A nanobody against a Shewanella DUF4440 protein

A glutamate projects from a helix near the start of the target, a DUF4440 domain-containing protein from Shewanella, setting a negative charge among leucines, an isoleucine and an alanine. A nanobody of 120 residues is modelled against this mixed surface, and each candidate is compared with the best design so far. Every structure here is predicted, and every verdict on binding is computed from those structures rather than measured.

Target sequence: MRQTIIELELALLSPEVRCDANVLDELIHADFLEVGATGMSFGKPEVLARLPKEKPPAFKISDMQYRLLSENLAQLNYRACFKPVNEVDKRYSLRTSLWKCDGGRWQMIYHQGTPCAPFF

Starting nanobody: QVQLVESGGALVQPGGSLRLSCAASGRTSSISAMRWYRQAPGKEREWVAYIRFAIGLILYEDSVKGRFTISRDDARNTVYLQMNSLKPEDTAVYYCAAVTYESFNPFPYWGQGTQVTVSS

Folding the sequences together gives this model.
């Protein structure tokens, strides 16, 4: 279970998955909510429209923490680092994702990135 | 460390078939996904196929969908690319690449490549 949820998260970070609207539709819950650092919120329609057209930066992730909150709800927390195109400095964040199992299928229902100070 | 060795490249007639192998060795337990890429002379390297092991996710680039099949043999740490209905446009050096669960991008491990030539 732990490894399956981690691999689902990693799949959504993969460029190949992000360019496939059918796989995105399978991995993202209808009630999906993402909250950005500026306080703006995004749902599933916005994510499905955006990700295939986006060039993802190279993420490094570490310190993956997994919590099974109920038999049908899992939480991931991890550290992420990337360098945006045309910027000098790397950006660091703490990430939270919730994965919900409906009808035997795990889908991401929540994602939030919190900017943070550099780590290492 | 992970080492990848591609094999199975050959000269084949249009309409023919070929199976490529990518054997992984070293610290293979950390490998979470593998990809096939190809590079034709004078062109940029392009993605061909993707497999994420724990969740069984498989994706193909559009021009090979329906003709190529990626698969794996867990016991041998080997990923295959079965290429059917080969066309002259499939002529390229084929590379495999491995992704570990500790790193998202860039891909940390590449093979040396195997030449596929499709000509009459």
């Amino acid at each position: 279970m732990r490894q399956t949820i981690i691999e689902l998260e990693l799949a959504l970070l993969s460029p190949e998955v992000r360019c496939d609207a059918n796989v995105l539709d399978e991995l993202i819950h209808a009630d999906f909510l993402e909250v950005g650092a500026t306080g703006m919120s995004f749902g599933k329609p916005e994510v499905l429209a955006r990700l295939p057209k986006e060039k993802p930066p190279a993420f490094k992730i570490s310190d993956m923490q997994y919590r099974l909150l109920s038999e049908n709800l899992a939480q991931l927390n991890y550290r992420a680092c990337f360098k945006p195109v045309n910027e000098v400095d790397k950006r660091y964040s703490l990430r939270t994702s919730l994965w919900k199992c409906d009808g035997g299928r795990w889908q991401m229902i929540y994602h939030q990135g919190t900017p943070c100070a550099p780590f290492f | 460390q992970v080492q990848l060795v591609e094999s199975g490249g050959a000269l084949v007639q249009p309409g023919g078939s070929l199976r490529l192998s990518c054997a992984a060795s070293g610290r293979t337990s950390s490998i979470s996904a593998m990809r096939w890429y190809r590079q034709a002379p004078g062109k940029e390297r392009e993605w061909v196929a993707y497999i994420r092991f724990a969740i069984g996710l498989i994706l193909y680039e559009d021009s090979v969908k329906g003709r190529f099949t990626i698969s794996r043999d867990d016991a041998r740490n080997t990923v295959y690319l079965q290429m059917n209905s080969l066309k002259p446009e499939d002529t390229a050096v084929y590379y495999c690449a491995a992704v570990t669960y500790e790193s998202f991008n860039p891909f940390p491990y590449w093979g040396q490549g195997t030449q596929v030539t499709v000509s009459s």

Residues are numbered sequentially along each chain, not by an antibody scheme. The glutamate is target E7, and in the starting design it meets R52, A54 and I55 of the binder's CDR2. Another target glutamate, E16, meets binder R35, W47, Y50 and L59, while F104 of CDR3 rests against target L13, S14 and F59.

The first candidate carries L59Y in CDR2, and the prediction, in summary, is a setback. The leucine lies against target E16 and V17, whereas with tyrosine the binder cannot be placed reliably. The larger ring may be hard to accommodate, but there are no dependable new contacts to show this. L59 stays.

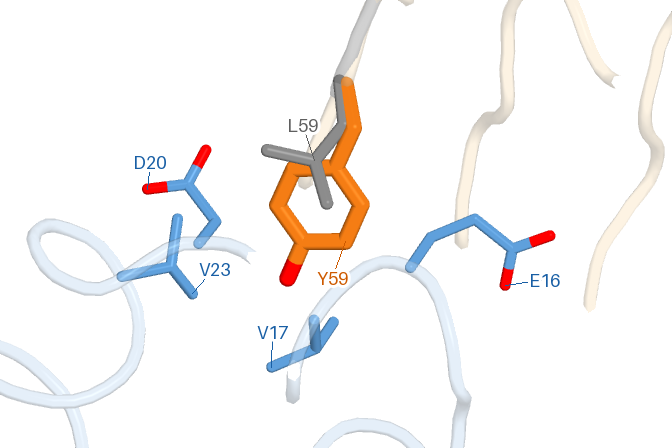
L59Y is laid onto the earlier design's pose near target E16, V17, D20 and V23, with the old side chain gray, the new one orange and target residues blue. The close-ups each come from a single predicted structure, whose polar contacts are dashed; a bond that most other predictions lack is treated as absent in the text.

With Y101Q in CDR3, the complex is predicted to hold about as before. The tyrosine only grazes target E7 and L10, and the glutamine forms a hydrogen bond to target Q3. Such a bond may gain little because both amides can bond equally well to water. The substitution is not kept.

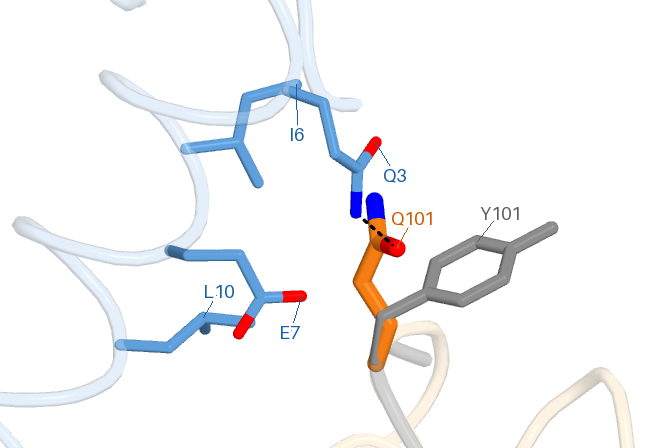
Y101Q is shown with target Q3, I6, E7 and L10.

The binder bearing A54L in CDR2 is predicted to stick to the target better than the best design so far. Alanine touches only target E7, while leucine also reaches Q3. Nearby, binder Y101 gains a hydrogen bond to target E7, and binder R52 loses one to target S14. The longer side chain probably helps by covering more of the helix, and A54L is carried forward.

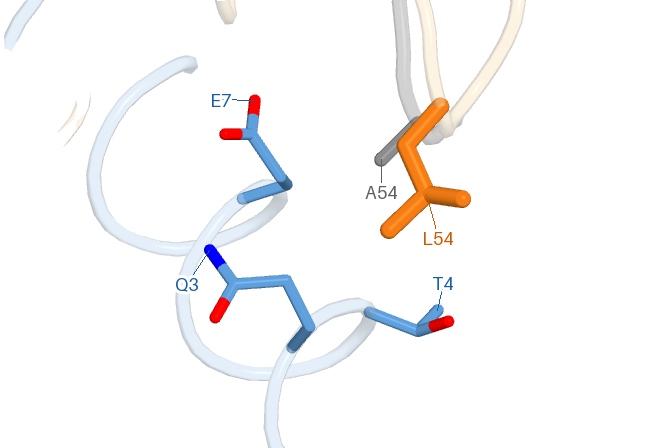
A54L is shown with target Q3, T4 and E7.

The short version for P106E in CDR3 is that much better binding is expected. Proline makes no lasting contact with the target, but glutamate lies against target K60 and forms a salt bridge with it. The hydrogen bond from binder Y101 to target E7 disappears. Charge pairing is a plausible source of the gain, although releasing proline's constraint on the loop could also contribute. P106E is kept.

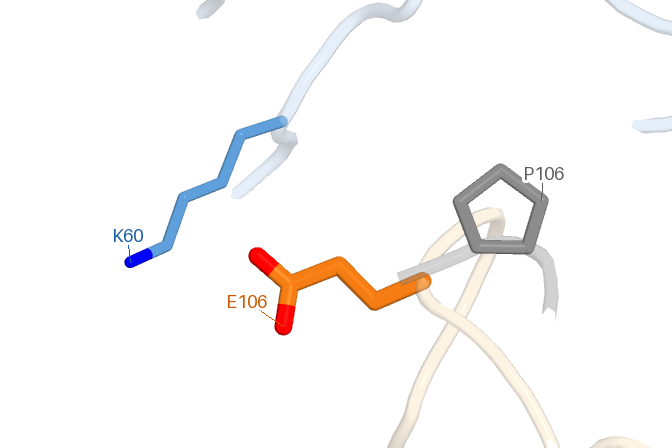
P106E is shown with target K60.

For Y50F/L54V, both in CDR2, the summary is a large predicted setback. Without its hydroxyl, residue 50 loses its hydrogen bond and its packing with target S14, retaining E16. The shorter valine at 54 still meets target Q3 and E7 but no longer reaches T4. Binder F104 also leaves target M64, and new contacts from binder Y101 to target Q3, E7 and L10 do not compensate. Either substitution could be responsible, and neither is kept.

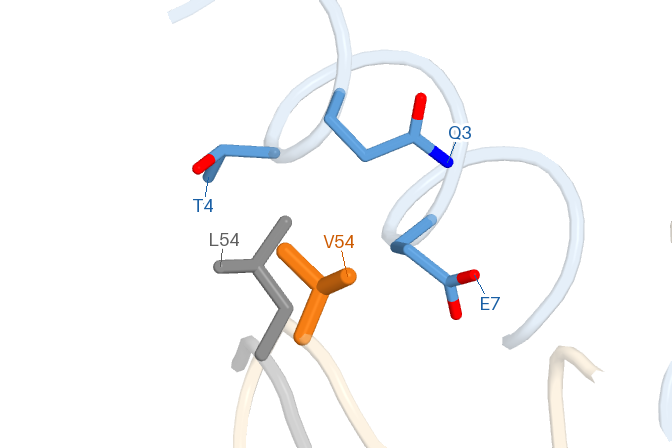
L54V is shown with target Q3, T4 and E7.

Owing to V99G/Y101F in CDR3, the modelled complex strengthens. Residue 99 has no persistent target contact as either valine or glycine. At 101, tyrosine lies against target Q3 and E7, and phenylalanine keeps only Q3, while binder I55 gains contact with target T4. These shifts do not clearly explain the gain. Glycine might let the loop settle differently, or the hydroxyl might be costly to bury, but the effects cannot be separated. Both substitutions are carried forward.

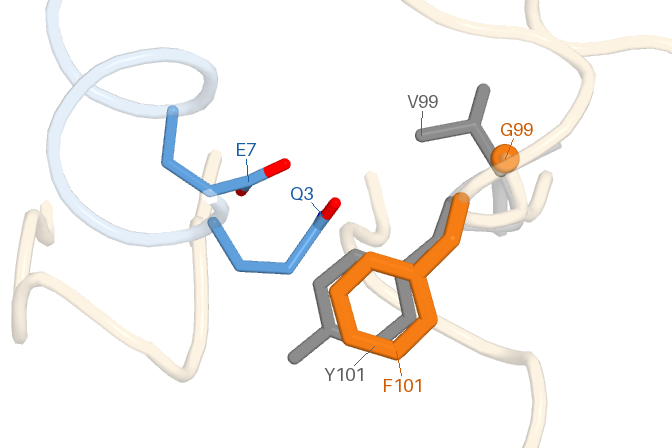
Y101F and V99G are shown with target Q3 and E7.

The binder bearing R35H in CDR1 is expected to hold the target less well than the best design so far. Arginine forms a salt bridge with target E16, which the shorter, mostly neutral histidine scarcely reaches. Binder Y50 also loses its packing against target S14 and E16, while binder N105 gains a hydrogen bond to the backbone of target L10. The missing charge pair is the likeliest cause, and R35 stays.

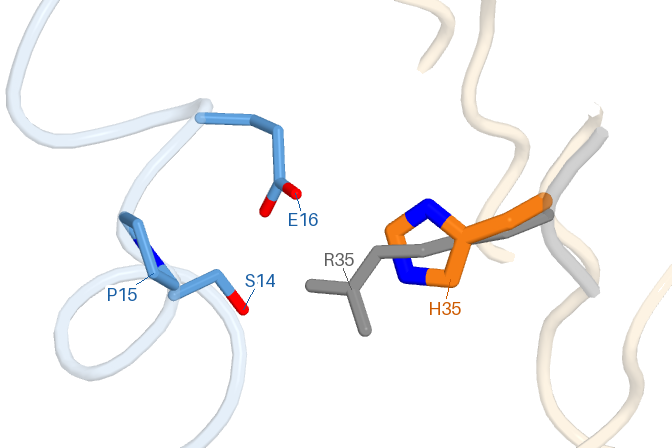
R35H is shown with target S14, P15 and E16.

For R35T, the short version is a prediction of worse binding. Threonine is small and uncharged, and the salt bridge to target E16 gives way to a marginal contact. Binder L59 picks up target D20 without making good the loss. Since histidine and threonine both fall short, this position appears to need arginine's reach and positive charge. R35 is retained.

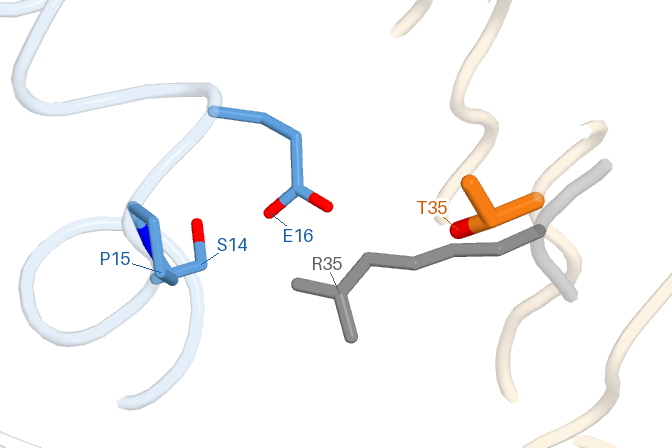
R35T is shown with target S14, P15 and E16.

I55S in CDR2 amounts to a large predicted setback. Isoleucine lies across target T4, E7 and L8, on neighbouring turns of the helix, and with serine no trustworthy arrangement of the complex emerges. A small polar group probably cannot replace that nonpolar cover, which suggests that I55 is an anchor. It stays in place.

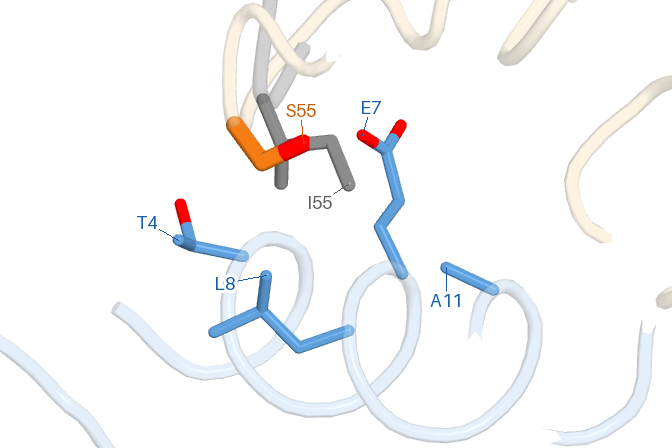
I55S is shown with target T4, E7, L8 and A11.

With F101H in CDR3, the computed strength of the complex stays about the same. Histidine rests against target Q3 as phenylalanine does, and adds a hydrogen bond to it. As with glutamine earlier, a bond from this position to Q3 brings no evident advantage. The design keeps F101.

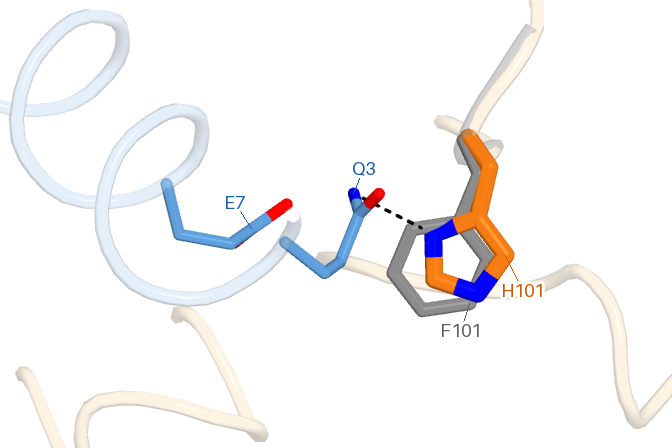
F101H is shown with target Q3 and E7.

The binder bearing L57T/F104Y is predicted to stick far less well than the best design so far. In CDR2, leucine 57 sits against target V17, which threonine hardly meets. In CDR3, the ring at 104 keeps target L10, I61 and M64 and, as tyrosine, adds S62. Among other shifts, binder I55 loses target T4. Reduced cover of the valine and a hydroxyl in a largely nonpolar patch are both plausible costs, though the pair does not tell them apart. Neither substitution is kept.

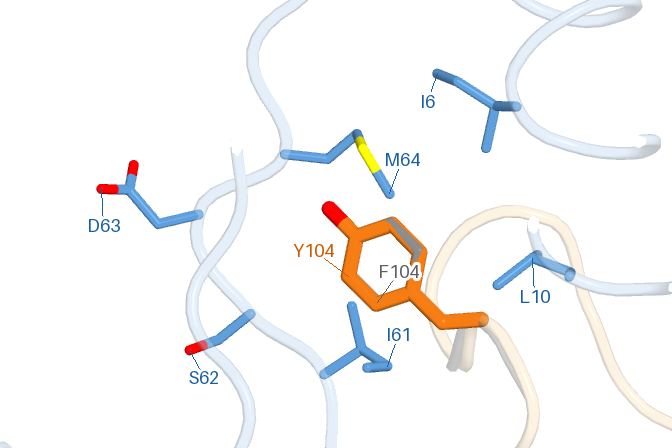
F104Y is shown with target I6, L10, I61, S62, D63 and M64.

In short, Y50W in CDR2 is expected to worsen binding. Tyrosine lies against target S14 and E16, and tryptophan keeps both while extending to V17. Binder R52 loses contact with target A11, and binder N105 gains a hydrogen bond to the backbone of target L10. The bulkier ring may disturb its neighbours more than the added contact repays. Y50 stays.

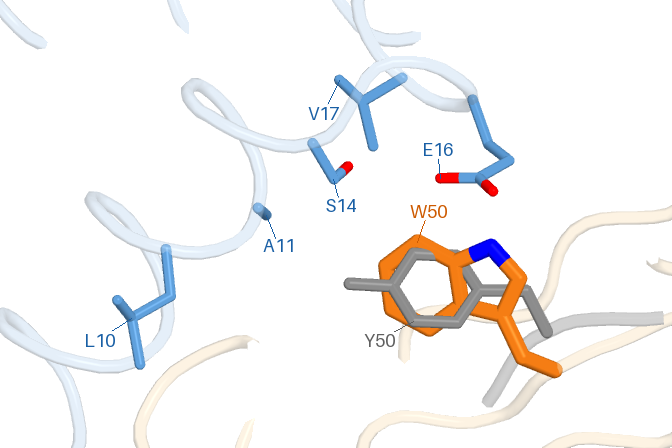
Y50W is shown with target L10, A11, S14, E16 and V17.

The summary for S32E in CDR1 is a large setback in predicted binding. Serine only brushes target E7, whereas glutamate presses against it and brings negative charges close together. Repulsion is the natural inference, and the substitution is dropped.

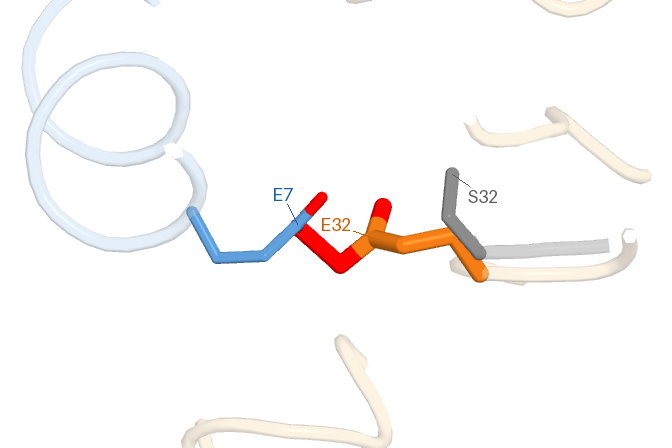
S32E is shown with target E7.

Owing to S32R/R35L, both in CDR1, the modelled complex weakens greatly. Arginine at 32 turns serine's faint contact into a salt bridge with target E7. Leucine at 35 still touches target E16 but cannot pair with its charge. The earlier substitutions at 35 make that loss a likely contributor, though a large residue at 32 may carry its own cost. S32R cannot be judged alone from this pair, and neither substitution is kept.

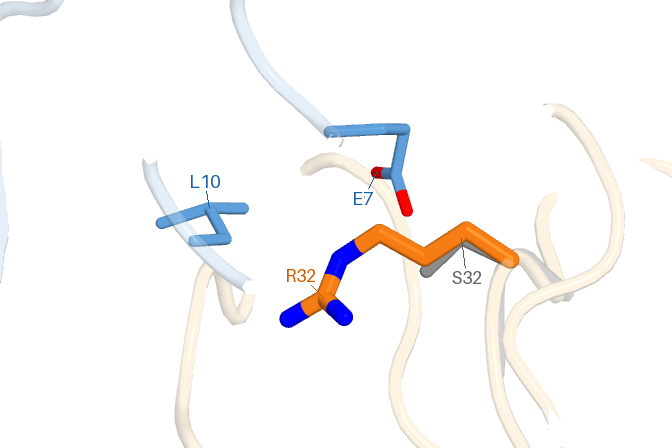
S32R is shown with target E7 and L10.

The binder bearing L57V/N105P is expected to grip the target far more weakly than the best design so far. In CDR2, valine only skims target V17 and V23, where leucine rests against V17. In CDR3, proline lies against target F59 and K60 but cannot donate a hydrogen bond, and asparagine's bond to the F59 backbone is lost. Binder F104 leaves target M64, even as binder F101 gains target I6 and L10. The shorter side chain, the altered loop or both may be responsible, and L57 and N105 remain.

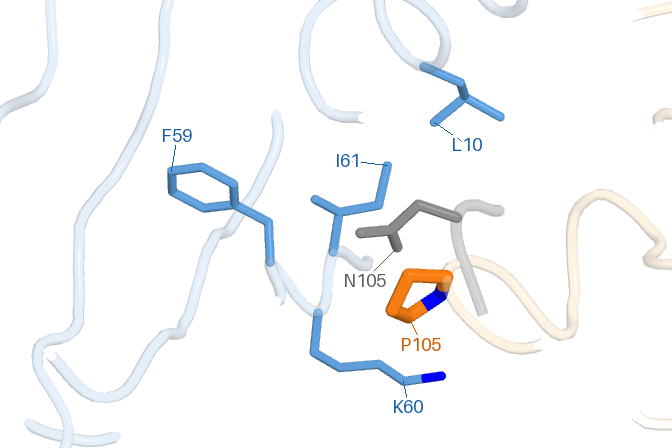
N105P is shown with target L10, F59, K60 and I61.

The short version for S32T in CDR1 is that no real change in binding is predicted. Threonine makes only glancing contact with target Q3 and E7, much as serine does with E7, and binder I55 loses target T4 at no apparent cost. A small neutral side chain seems to be tolerated here. The design keeps S32.

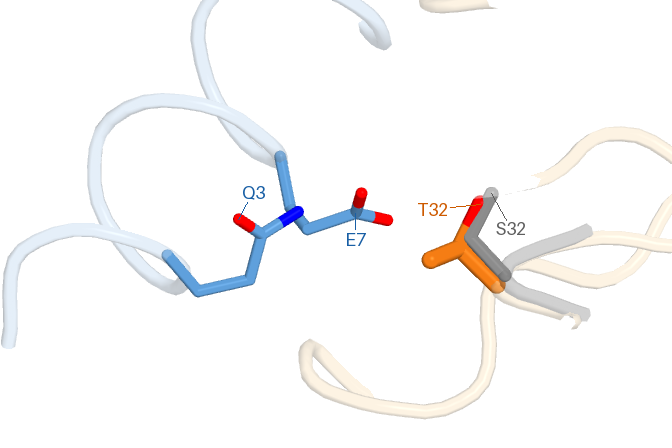
S32T is shown with target Q3 and E7.

R52Y in CDR2 is, in summary, a large predicted setback. Arginine forms a salt bridge with target E7 and lies along L10 and A11. Tyrosine touches E7 and A11 but offers no positive charge. The backbone at binder L54 and I55 gains hydrogen bonds to target E7, while binder Y50 loses target S14 and binder I55 loses target T4. Those neutral bonds apparently cannot stand in for the charge pair and the packing around it. R52 stays.

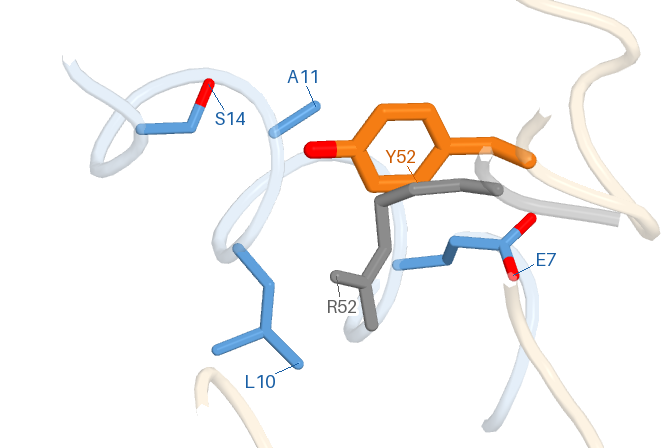
R52Y is shown with target E7, L10, A11 and S14.

Owing to S32D in CDR1, the complex is predicted to weaken sharply. In place of serine's slight contact, aspartate sets its carboxylate against target E7. Both acids fare badly here while threonine, similar in size to aspartate, is tolerated, so charge is a more likely cause than bulk. The substitution is not kept.

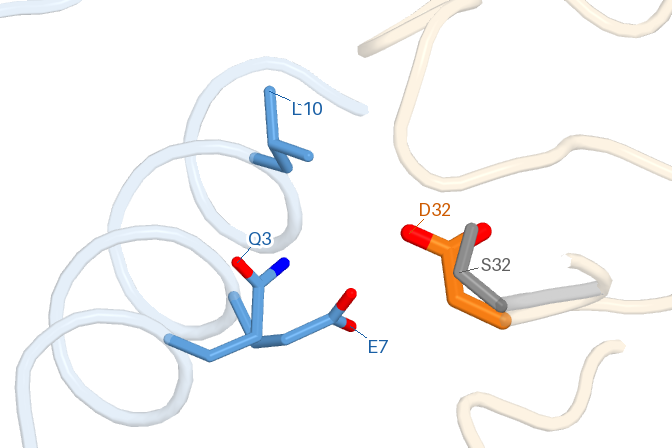
S32D is shown with target Q3, E7 and L10.

The best design of the series carries A54L/V99G/Y101F/P106E. It ranks far above the starting nanobody in predicted binding, and its interface is modelled with confidence.

Final nanobody: QVQLVESGGALVQPGGSLRLSCAASGRTSSISAMRWYRQAPGKEREWVAYIRFLIGLILYEDSVKGRFTISRDDARNTVYLQMNSLKPEDTAVYYCAAGTFESFNEFPYWGQGTQVTVSS

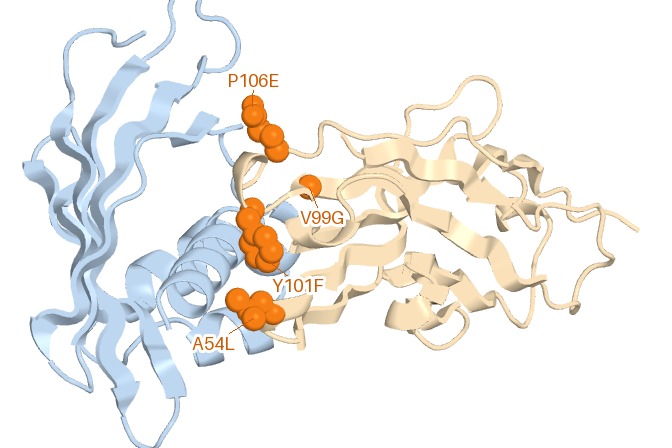
The whole final complex is shown with the target pale blue, the binder pale orange and the side chains that differ from the start as orange spheres.

Against this target, the predictions favor a binder that answers the glutamates with arginines: binder R52 for target E7, and binder R35 for target E16. Around E16 they favor keeping binder Y50 and L59 over larger aromatic replacements, beside the untested framework residue W47. They also favor glutamate over proline at binder 106. Its salt bridge to target K60 appears when it is introduced but is not among the final model's steady contacts, so the reason for that preference is uncertain.

Along the target helix, the predictions favor sizeable aliphatic side chains, leucine at binder 54 and isoleucine at 55. The preferred design also holds binder L57 against target V17, binder F104 among target L10, I61 and M64, and binder N105 at the backbone of target F59. The evidence for these, as for glycine at binder 99, comes only from paired substitutions. Binder 101 is comparatively permissive, and a hydrogen bond from it to target Q3 adds no predicted benefit.

Binder 32 does well small and neutral. The predictions argue against placing an acid there beside target E7, against giving up either arginine, and against trading the isoleucine on the helix for a small polar residue.